# Minibinder swaps against a Rhodococcus excalibur domain protein

The target was an excalibur calcium-binding domain-containing protein from Rhodococcus.

Target sequence: MNKTFAAAAAISLALLAGGCSSDNEPTKVASETPTTLYENCAQAREQGAAPIAKGSPGYRSDWDRDGDGIACEVDTTTTPAAPKFDSADYEMRIEKALLAGAGIESFGAACPDITWLCTISDIKARNESIIVITQQVTEDDEELGKRTVIGVRNFVGKQFPELAFVQVNNASGDVLANESI

Starting binder: PNFFPYGSGLDEFAAWVRANYAAFRAAGDSAGYREFLRYARREVRKVRDPRLRRQAEDILLAFSP

Folding the sequences together gives this model.
């Protein structure tokens, strides 16, 4: 308890000589508040929100059947297609940032000590603002979901300023958390 | 070490936690790591600035079982 902690801290200070992060954050781009605002496209239309562009509050990829970045389309006339989002690249960059935040080479390396990292099985990006993390557990463990959101906020929040919302599911499809970051 | 006497040091605090995690993980010493986290939580509770304290607590949660 009382001995090894001081030695590790001293070593870490010597290794951080170049720690100037970029201080030029872009000013607020578009302030997105990603939430689950609507139960279905009919409700979204009744409230005047449909069609829903990717990045807008209430967008869901499962309502965007052709993946063109517009959910709840009422007709097929040309809404200009939103630029295609490279989700695979974004997902890979988030994964790398999570791993770098903990200083580990794989999520399994976090076992057994950092459970929310240890059990990540999948990261999907619905757009730049919303990711869905799957935890490889079957229980409806809402505490694990909240822990996951906190961890993502801490490890990747500065690097991904467009990221506003994290949904966490278990392997059974239960939603463990669905929160802004 | 005292990370917070002048209101900044969250990056140094996170680096300190990460370094201790790496050391305990290399040693295979999960019990020692849990004791390190308990010590770190006690020290963070002494931080008087509530915003800084909350941010440090969240760093520890990100590194916790």
């Amino acid at each position: 308890m009382n001995k090894t902690f001081a030695a590790a801290a001293a070593i870490s200070l010597a290794l951080l000589a170049g720690g100037c992060s970029s201080d030029n954050e872009p000013t607020k781009v578009a302030s997105e508040t990603p939430t689950t605002l609507y139960e279905n496209c009919a409700q979204a239309r009744e409230q005047g929100a449909a069609p829903i562009a990717k990045g807008s509050p209430g967008y869901r990829s499962d309502w965007d059947r052709d993946g063109d970045g517009i959910a709840c389309e009422v007709d097929t006339t040309t809404t200009p297609a939103a630029p295609k989002f490279d989700s695979a690249d974004y997902e890979m960059r988030i994964e790398k940032a999570l791993l770098a935040g903990a200083g580990i080479e794989s999520f399994g390396a976090a076992c057994p000590d950092i459970t929310w990292l240890c059990t990540i099985s999948d990261i999907k990006a619905r757009n730049e603002s919303i990711i869905v993390i799957t935890q490889q557990v079957t229980e409806d463990d809402e505490e694990l979901g909240k822990r996951t959101v906190i961890g993502v906020r801490n490890f990747v929040g500065k690097q991904f300023p467009e990221l506003a919302f994290v949904q966490v599911n278990n392997a059974s499809g239960d939603v463990l958390a669905n929160e802004s970051i | 070490p005292n990370f917070f006497p002048y209101g900044s040091g969250l990056d140094e605090f996170a680096a300190w936690v990460r370094a201790n995690y790496a050391a305990f993980r290399a040693a295979g010493d999960s019990a020692g790591y849990r004791e390190f986290l308990r010590y770190a939580r006690r020290e963070v509770r002494k931080v008087r600035d509530p915003r800084l304290r909350r941010q440090a607590e969240d760093i520890l949660l990100a590194f916790s079982p």

Nothing was measured in a lab: the structures were computed, and each swap's effect was judged from the predicted interface.

## R25->V

Binder R25, in helix 1, grazed target I104 and A109. Predicted binding by the R25->V mutant fell far behind that of the baseline, the best design so far, which here was the starting binder.

V25 only brushed target D113, and binder Y21 began to pack against that residue. Valine is short and a poor helix former, so lost reach or a less stable helix may have been the cost.

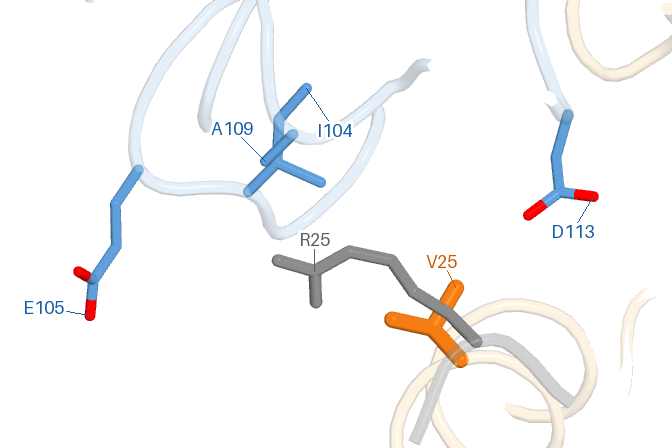
R25->V near target I104, A109 and D113, with the old side chain gray, the new one orange and target residues blue. Throughout, dashed lines are the polar contacts of just the one model drawn; a bond that most other predictions lack is treated as absent in the text.

## A15->F + R18->T

In binder helix 1, A15 had no lasting target contact, while R18 hydrogen-bonded to the backbone of target G101 and lay against A102 and G103. After these swaps, the binder was predicted to hold the target much more loosely than the baseline did.

F15 found no partner, and T18 merely skimmed target G101 and A102. Binder Y21 and R25 gained packing, but L61, A62 and F63 lost some. Threonine was probably too short for the hydrogen bond, though F15 may also have contributed.

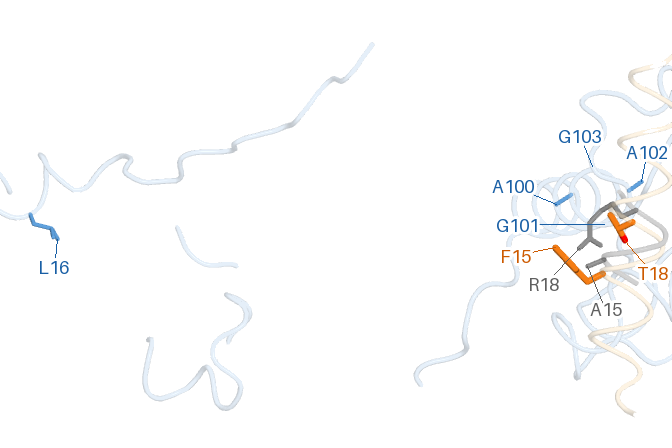
A15->F + R18->T, shown with target A100, G101, A102 and G103.

## R18->Y + S64->F

Binder R18 bonded to the target G101 backbone, and S64, in the binder's tail, used its own backbone to hydrogen-bond to target R147. For predicted binding, this pair was strongly detrimental.

The mutant had no reliable docked position. Either aromatic ring could have been awkward in place of a polar residue, but there were no trustworthy contacts to check.

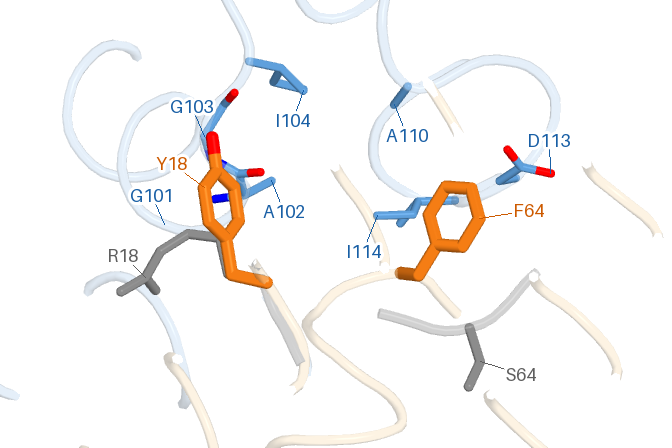
R18->Y + S64->F laid onto the baseline's pose, near target G101, A102, G103 and D113.

## A14->F + R18->Q

Binder A14, in helix 1, made no steady target contact, and R18 lay along target G101 to G103. Predicted binding by this mutant surpassed that of the baseline, and it became the new baseline.

F14 packed against target F155, while Q18 kept the G101 hydrogen bond without arginine's packing. Binder Y21 moved from target I104 to A102, R25 settled on I104, and L61 and F63 lost some contact. Adding an aromatic contact while keeping the bond plausibly helped, although neither swap was tested alone.

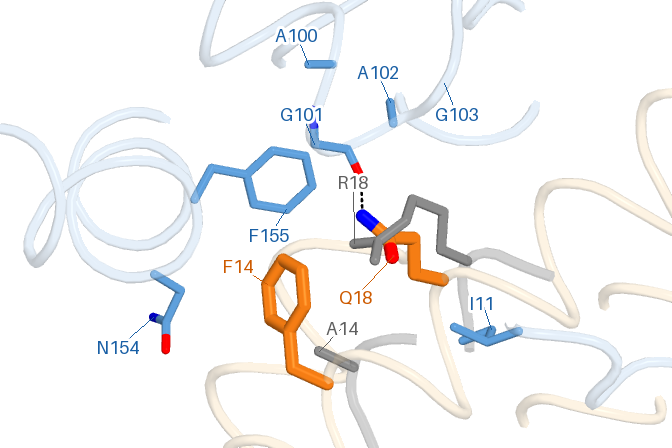
A14->F + R18->Q beside target G101, A102, N154 and F155.

## F14->R + L61->E

Binder F14 rested on target F155, and L61, in helix 3, on target R147. With both swapped, the modelled hold on the target was far looser than the baseline's.

The binder shifted, and R14 only grazed target N154. E61 kept the packing on R147 and added a salt bridge to it. That charge pair may have been too little to offset the lost aromatic contact, or may itself have disturbed the fit.

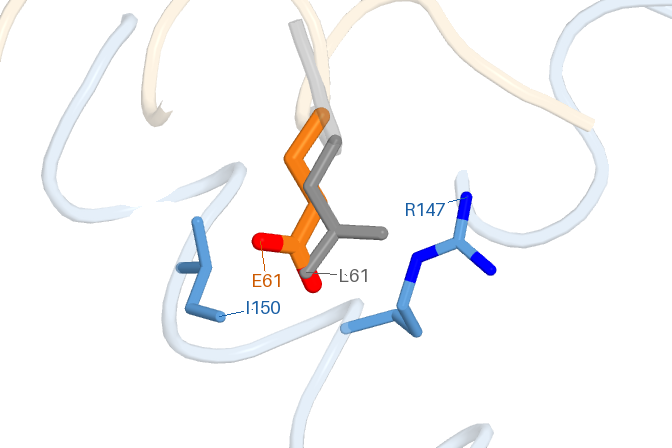
L61->E with target R147 and I150.

## E43->L

Binder E43, in helix 2, had no stable contact with the target. As far as predicted binding went, E43->L was beneficial, and it joined the baseline.

L43 did not engage the target either, so contacts did not explain the gain. Leucine favors helices and may have steadied the binder's own fold.

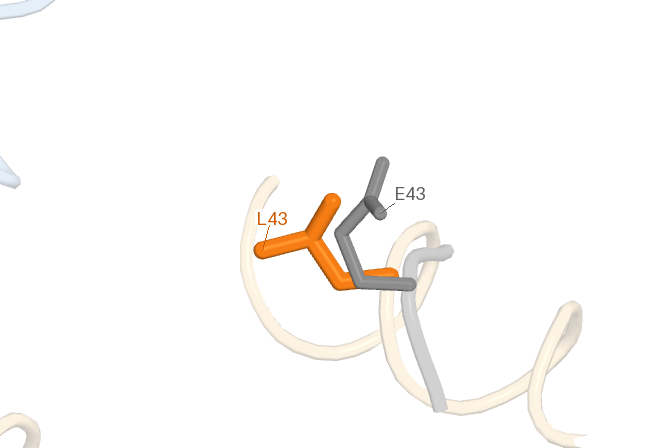
E43->L, with no target residue close enough to draw.

## F14->L + I59->V

Binder F14 packed on target F155, and I59, in helix 3, lightly touched target N154. Computed binding by this mutant trailed the baseline's by a wide margin.

L14 lost F155 and only brushed N154, as did V59. A smaller hydrophobic group seemed unable to replace the ring, though trimming position 59 could also have loosened the binder.

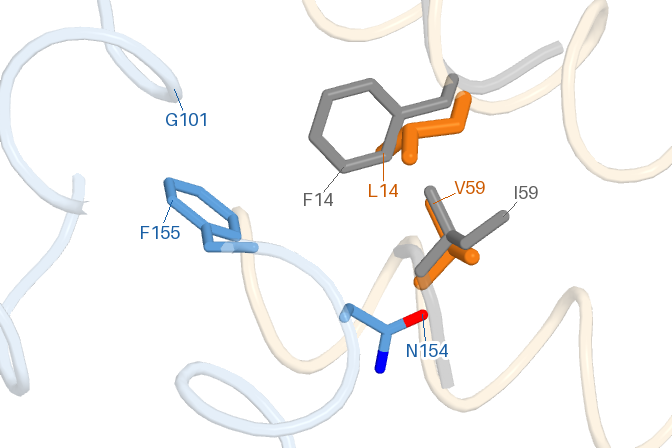
F14->L + I59->V near target G101, N154 and F155.

## Y33->S

Binder Y33, in helix 2, packed against target D113. After Y33->S, the binder was expected to grip the target much less tightly than the baseline did.

S33 made no lasting target contact, and the binder docked differently. The large ring had probably helped to seat the binder against the target loop carrying D113.

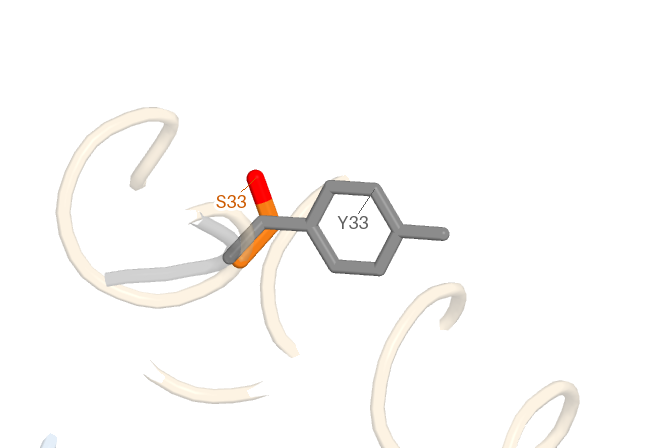
Y33->S, with the old binder laid onto the new pose and no target residue near enough to draw.

## A23->R + F63->W

Binder A23, in helix 1, had no steady target contact, while F63, in helix 3, sat against target I114 and F155. The pair was beneficial for predicted binding, and both swaps were carried forward.

W63 kept those partners and also reached target A102, whereas R23 stayed off the interface. Binder Y21 traded target A102 for D113, and R25 lost a hydrogen bond to the G103 backbone. The larger ring may have filled this hydrophobic patch better, but an indirect effect of R23 could not be excluded.

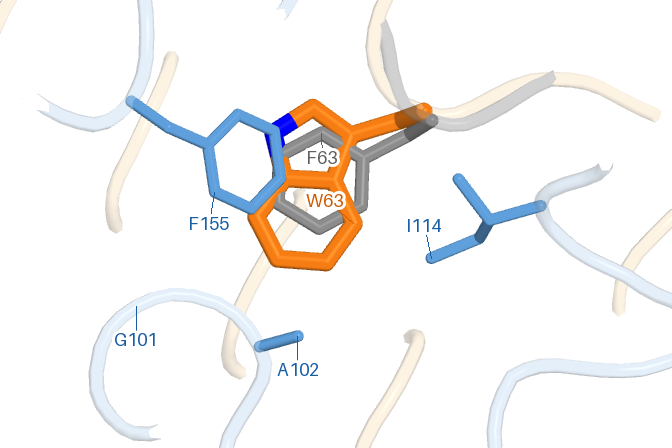
F63->W among target G101, A102, I114 and F155.

## S64->N

Binder S64 made a backbone hydrogen bond to target R147. Predicted binding by the S64->N mutant trailed that of the baseline.

N64 kept the bond, but binder D58 lost its packing on target I150, L61 moved from R147 to I150, and Y21 regained A102. The bigger side chain may have nudged the end of helix 3 out of place.

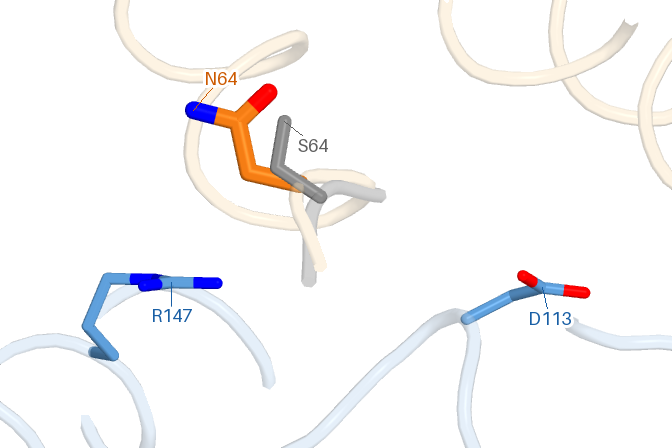
S64->N beside target D113 and R147.

## L61->P + W63->Y

Binder L61 lay on target R147, and W63 on target A102, I114 and F155. After these swaps, the predicted hold was far weaker than the baseline's.

No dependable pose emerged. Proline lacks the backbone NH that a helix needs and may have distorted helix 3, while tyrosine brought a smaller ring and a hydroxyl to a hydrophobic patch. Their effects could not be separated.

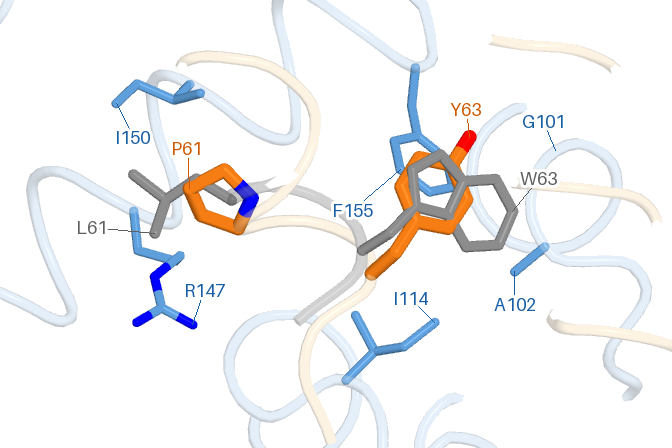
L61->P + W63->Y laid onto the baseline's pose, near target A102, I114, R147 and F155.

## Q18->N + R25->N

Binder Q18 hydrogen-bonded to the target G101 backbone, and R25 packed on target I104. In terms of modelled binding, these swaps were highly detrimental.

The mutant could not be placed with confidence. Both side chains became shorter, and lost reach would fit the earlier threonine at 18 and valine at 25.

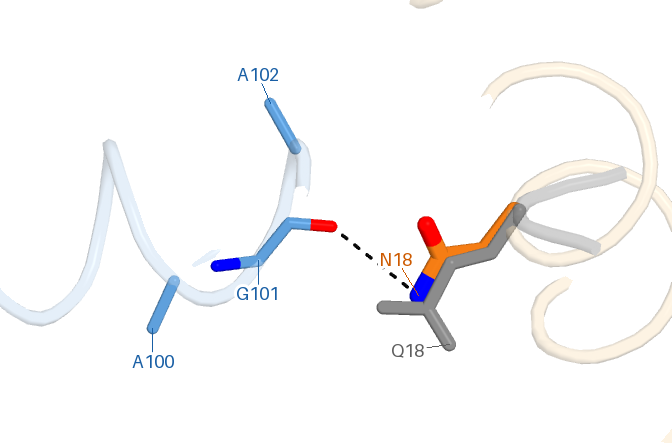
Q18->N near target A100, G101 and A102.

## F14->Y + P65->S

Binder F14 packed on target N154 and F155. The final residue, P65, rested on target D113 and bonded through its backbone to R147. Predicted binding by this mutant lagged far behind that of the baseline.

Its placement was too uncertain to give contacts. The added hydroxyl may have fitted poorly at 14, or the tail may have become too mobile without proline.

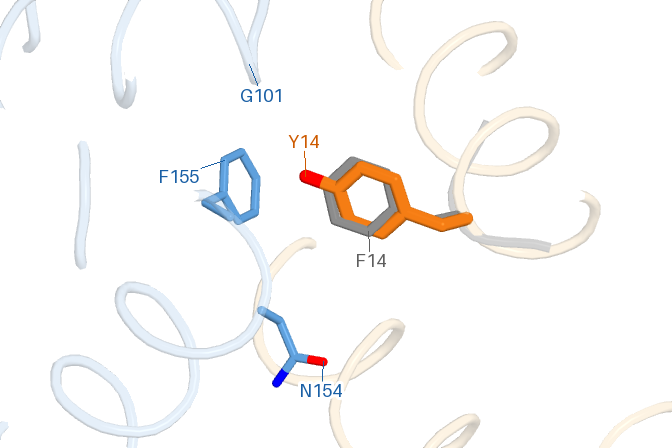
F14->Y laid onto the baseline's pose, with target G101, N154 and F155.

## Y33->R + D58->R

Binder Y33 lay against target D113, while D58, in helix 3, packed on target I150 and formed a salt bridge with R153. With these swaps, the binder was computed to hold on much more loosely than the baseline.

There was no convincing pose. R58 would have put a positive charge beside target R153, and position 33 again lost its ring. Either could have been enough.

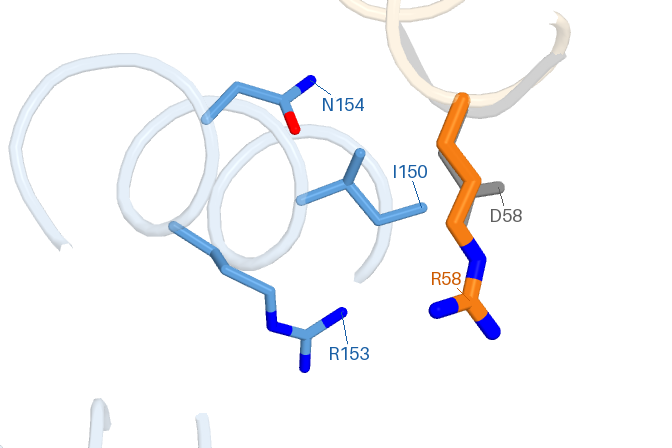
D58->R beside target I150, R153 and N154.

## Q18->F + S64->N

Binder Q18 bonded to the target G101 backbone, and the backbone of S64 to target R147. For expected binding, the combination was severely detrimental.

The mutant found no well-defined position. S64->N alone had cost less, which suggested that F18 added to the damage, probably because its side chain cannot donate a hydrogen bond.

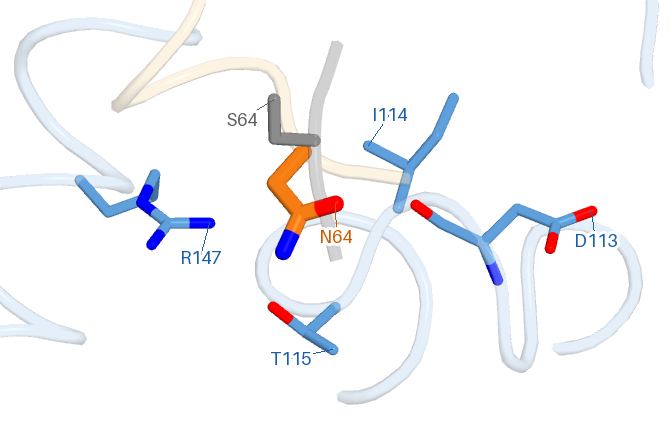
S64->N laid onto the baseline's pose, near target D113, I114, T115 and R147.

## S30->F + S64->E

Binder S30, in helix 2, hydrogen-bonded to target D113, and S64 to target R147 through its backbone. Modelled binding by this mutant fell well short of the baseline's.

F30 packed on target P112 and D113 but gave up the hydrogen bond. E64 kept its backbone bond without forming a salt bridge, and binder Y21 picked up target A102. Losing the aspartate's polar partner, enlarging position 64, or both may have been responsible.

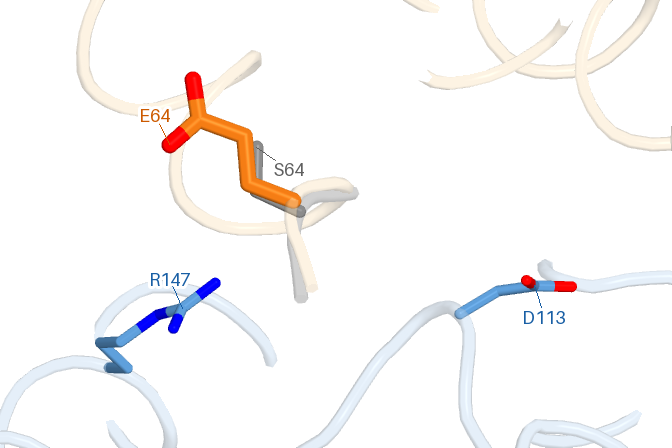
S64->E with target D113 and R147.

## I59->H

Binder I59 made only glancing contact with target N154. After I59->H, the predicted grip was far looser than the baseline's.

H59 gained a hydrogen bond to N154, but binder F14 lost its packing on that residue and D58 came off target I150. Isoleucine's shape may have supported these neighbors, which would also fit the earlier mutant containing V59.

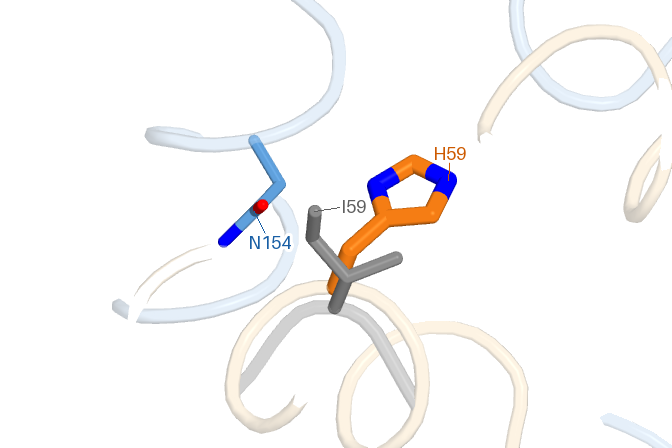
I59->H next to target N154.

## A62->K + P65->G

Binder A62, in helix 3, packed on target F155 and made a backbone hydrogen bond to W116, while P65 contacted target D113 and R147. As far as predicted binding went, this pair was very detrimental.

No reliable complex was obtained. Lysine may have been too large for alanine's space, and glycine may have loosened the tail.

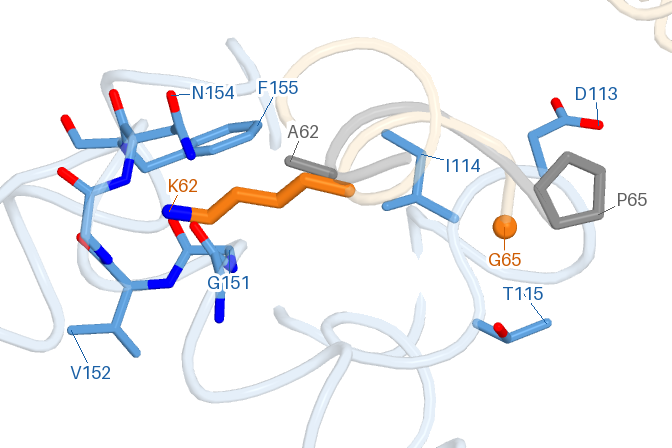
A62->K + P65->G laid onto the baseline's pose, near target D113, I114, I150 and F155.

## The final design

The best design carried A14->F + R18->Q + A23->R + E43->L + F63->W. It had a confidently modelled interface and was predicted to bind far better than the starting binder.

Final binder: PNFFPYGSGLDEFFAWVQANYARFRAAGDSAGYREFLRYARRLVRKVRDPRLRRQAEDILLAWSP

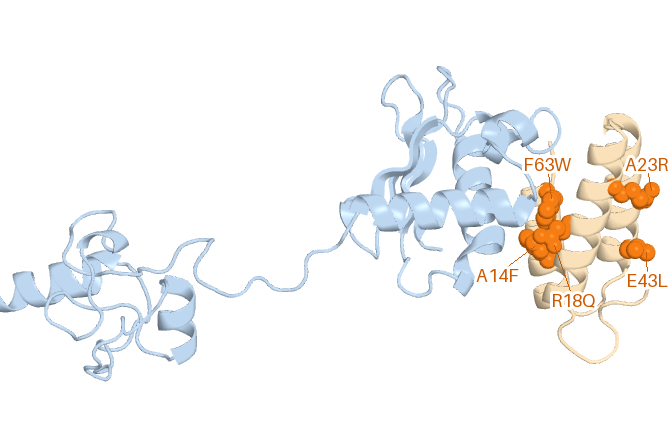
The final complex, with the target pale blue, the binder pale orange and the side chains changed from the start as orange spheres.

## What the predictions favored against this target

The predictions favored hydrophobic cover for target F155 and nearby A102 and I114: phenylalanine at binder position 14, tryptophan at 63 and a small alanine at 62. Along target G101 to I104, they favored a long hydrogen-bond donor such as glutamine at 18 and a long arginine at 25. Target D113 was met by binder Y21, Y33, P65 and the hydrogen bond from S30.

The target's positive residues had partners too. Binder D11 paired with K158 and D58 with R153, while L61 and the backbone of S64 and P65 engaged R147. Away from the interface, leucine was preferred to glutamate at 43.

The modelled results argued against shortening binder residues 25 or 33, enlarging 64, or replacing isoleucine at 59. With less certainty, since these swaps came in pairs, they also disfavored replacing F14 or P65, short or aromatic residues at 18, a positive charge at 58, proline in helix 3 and bulk at 62. A new hydrogen bond or salt bridge did not improve predicted binding in the mutants that lost established packing.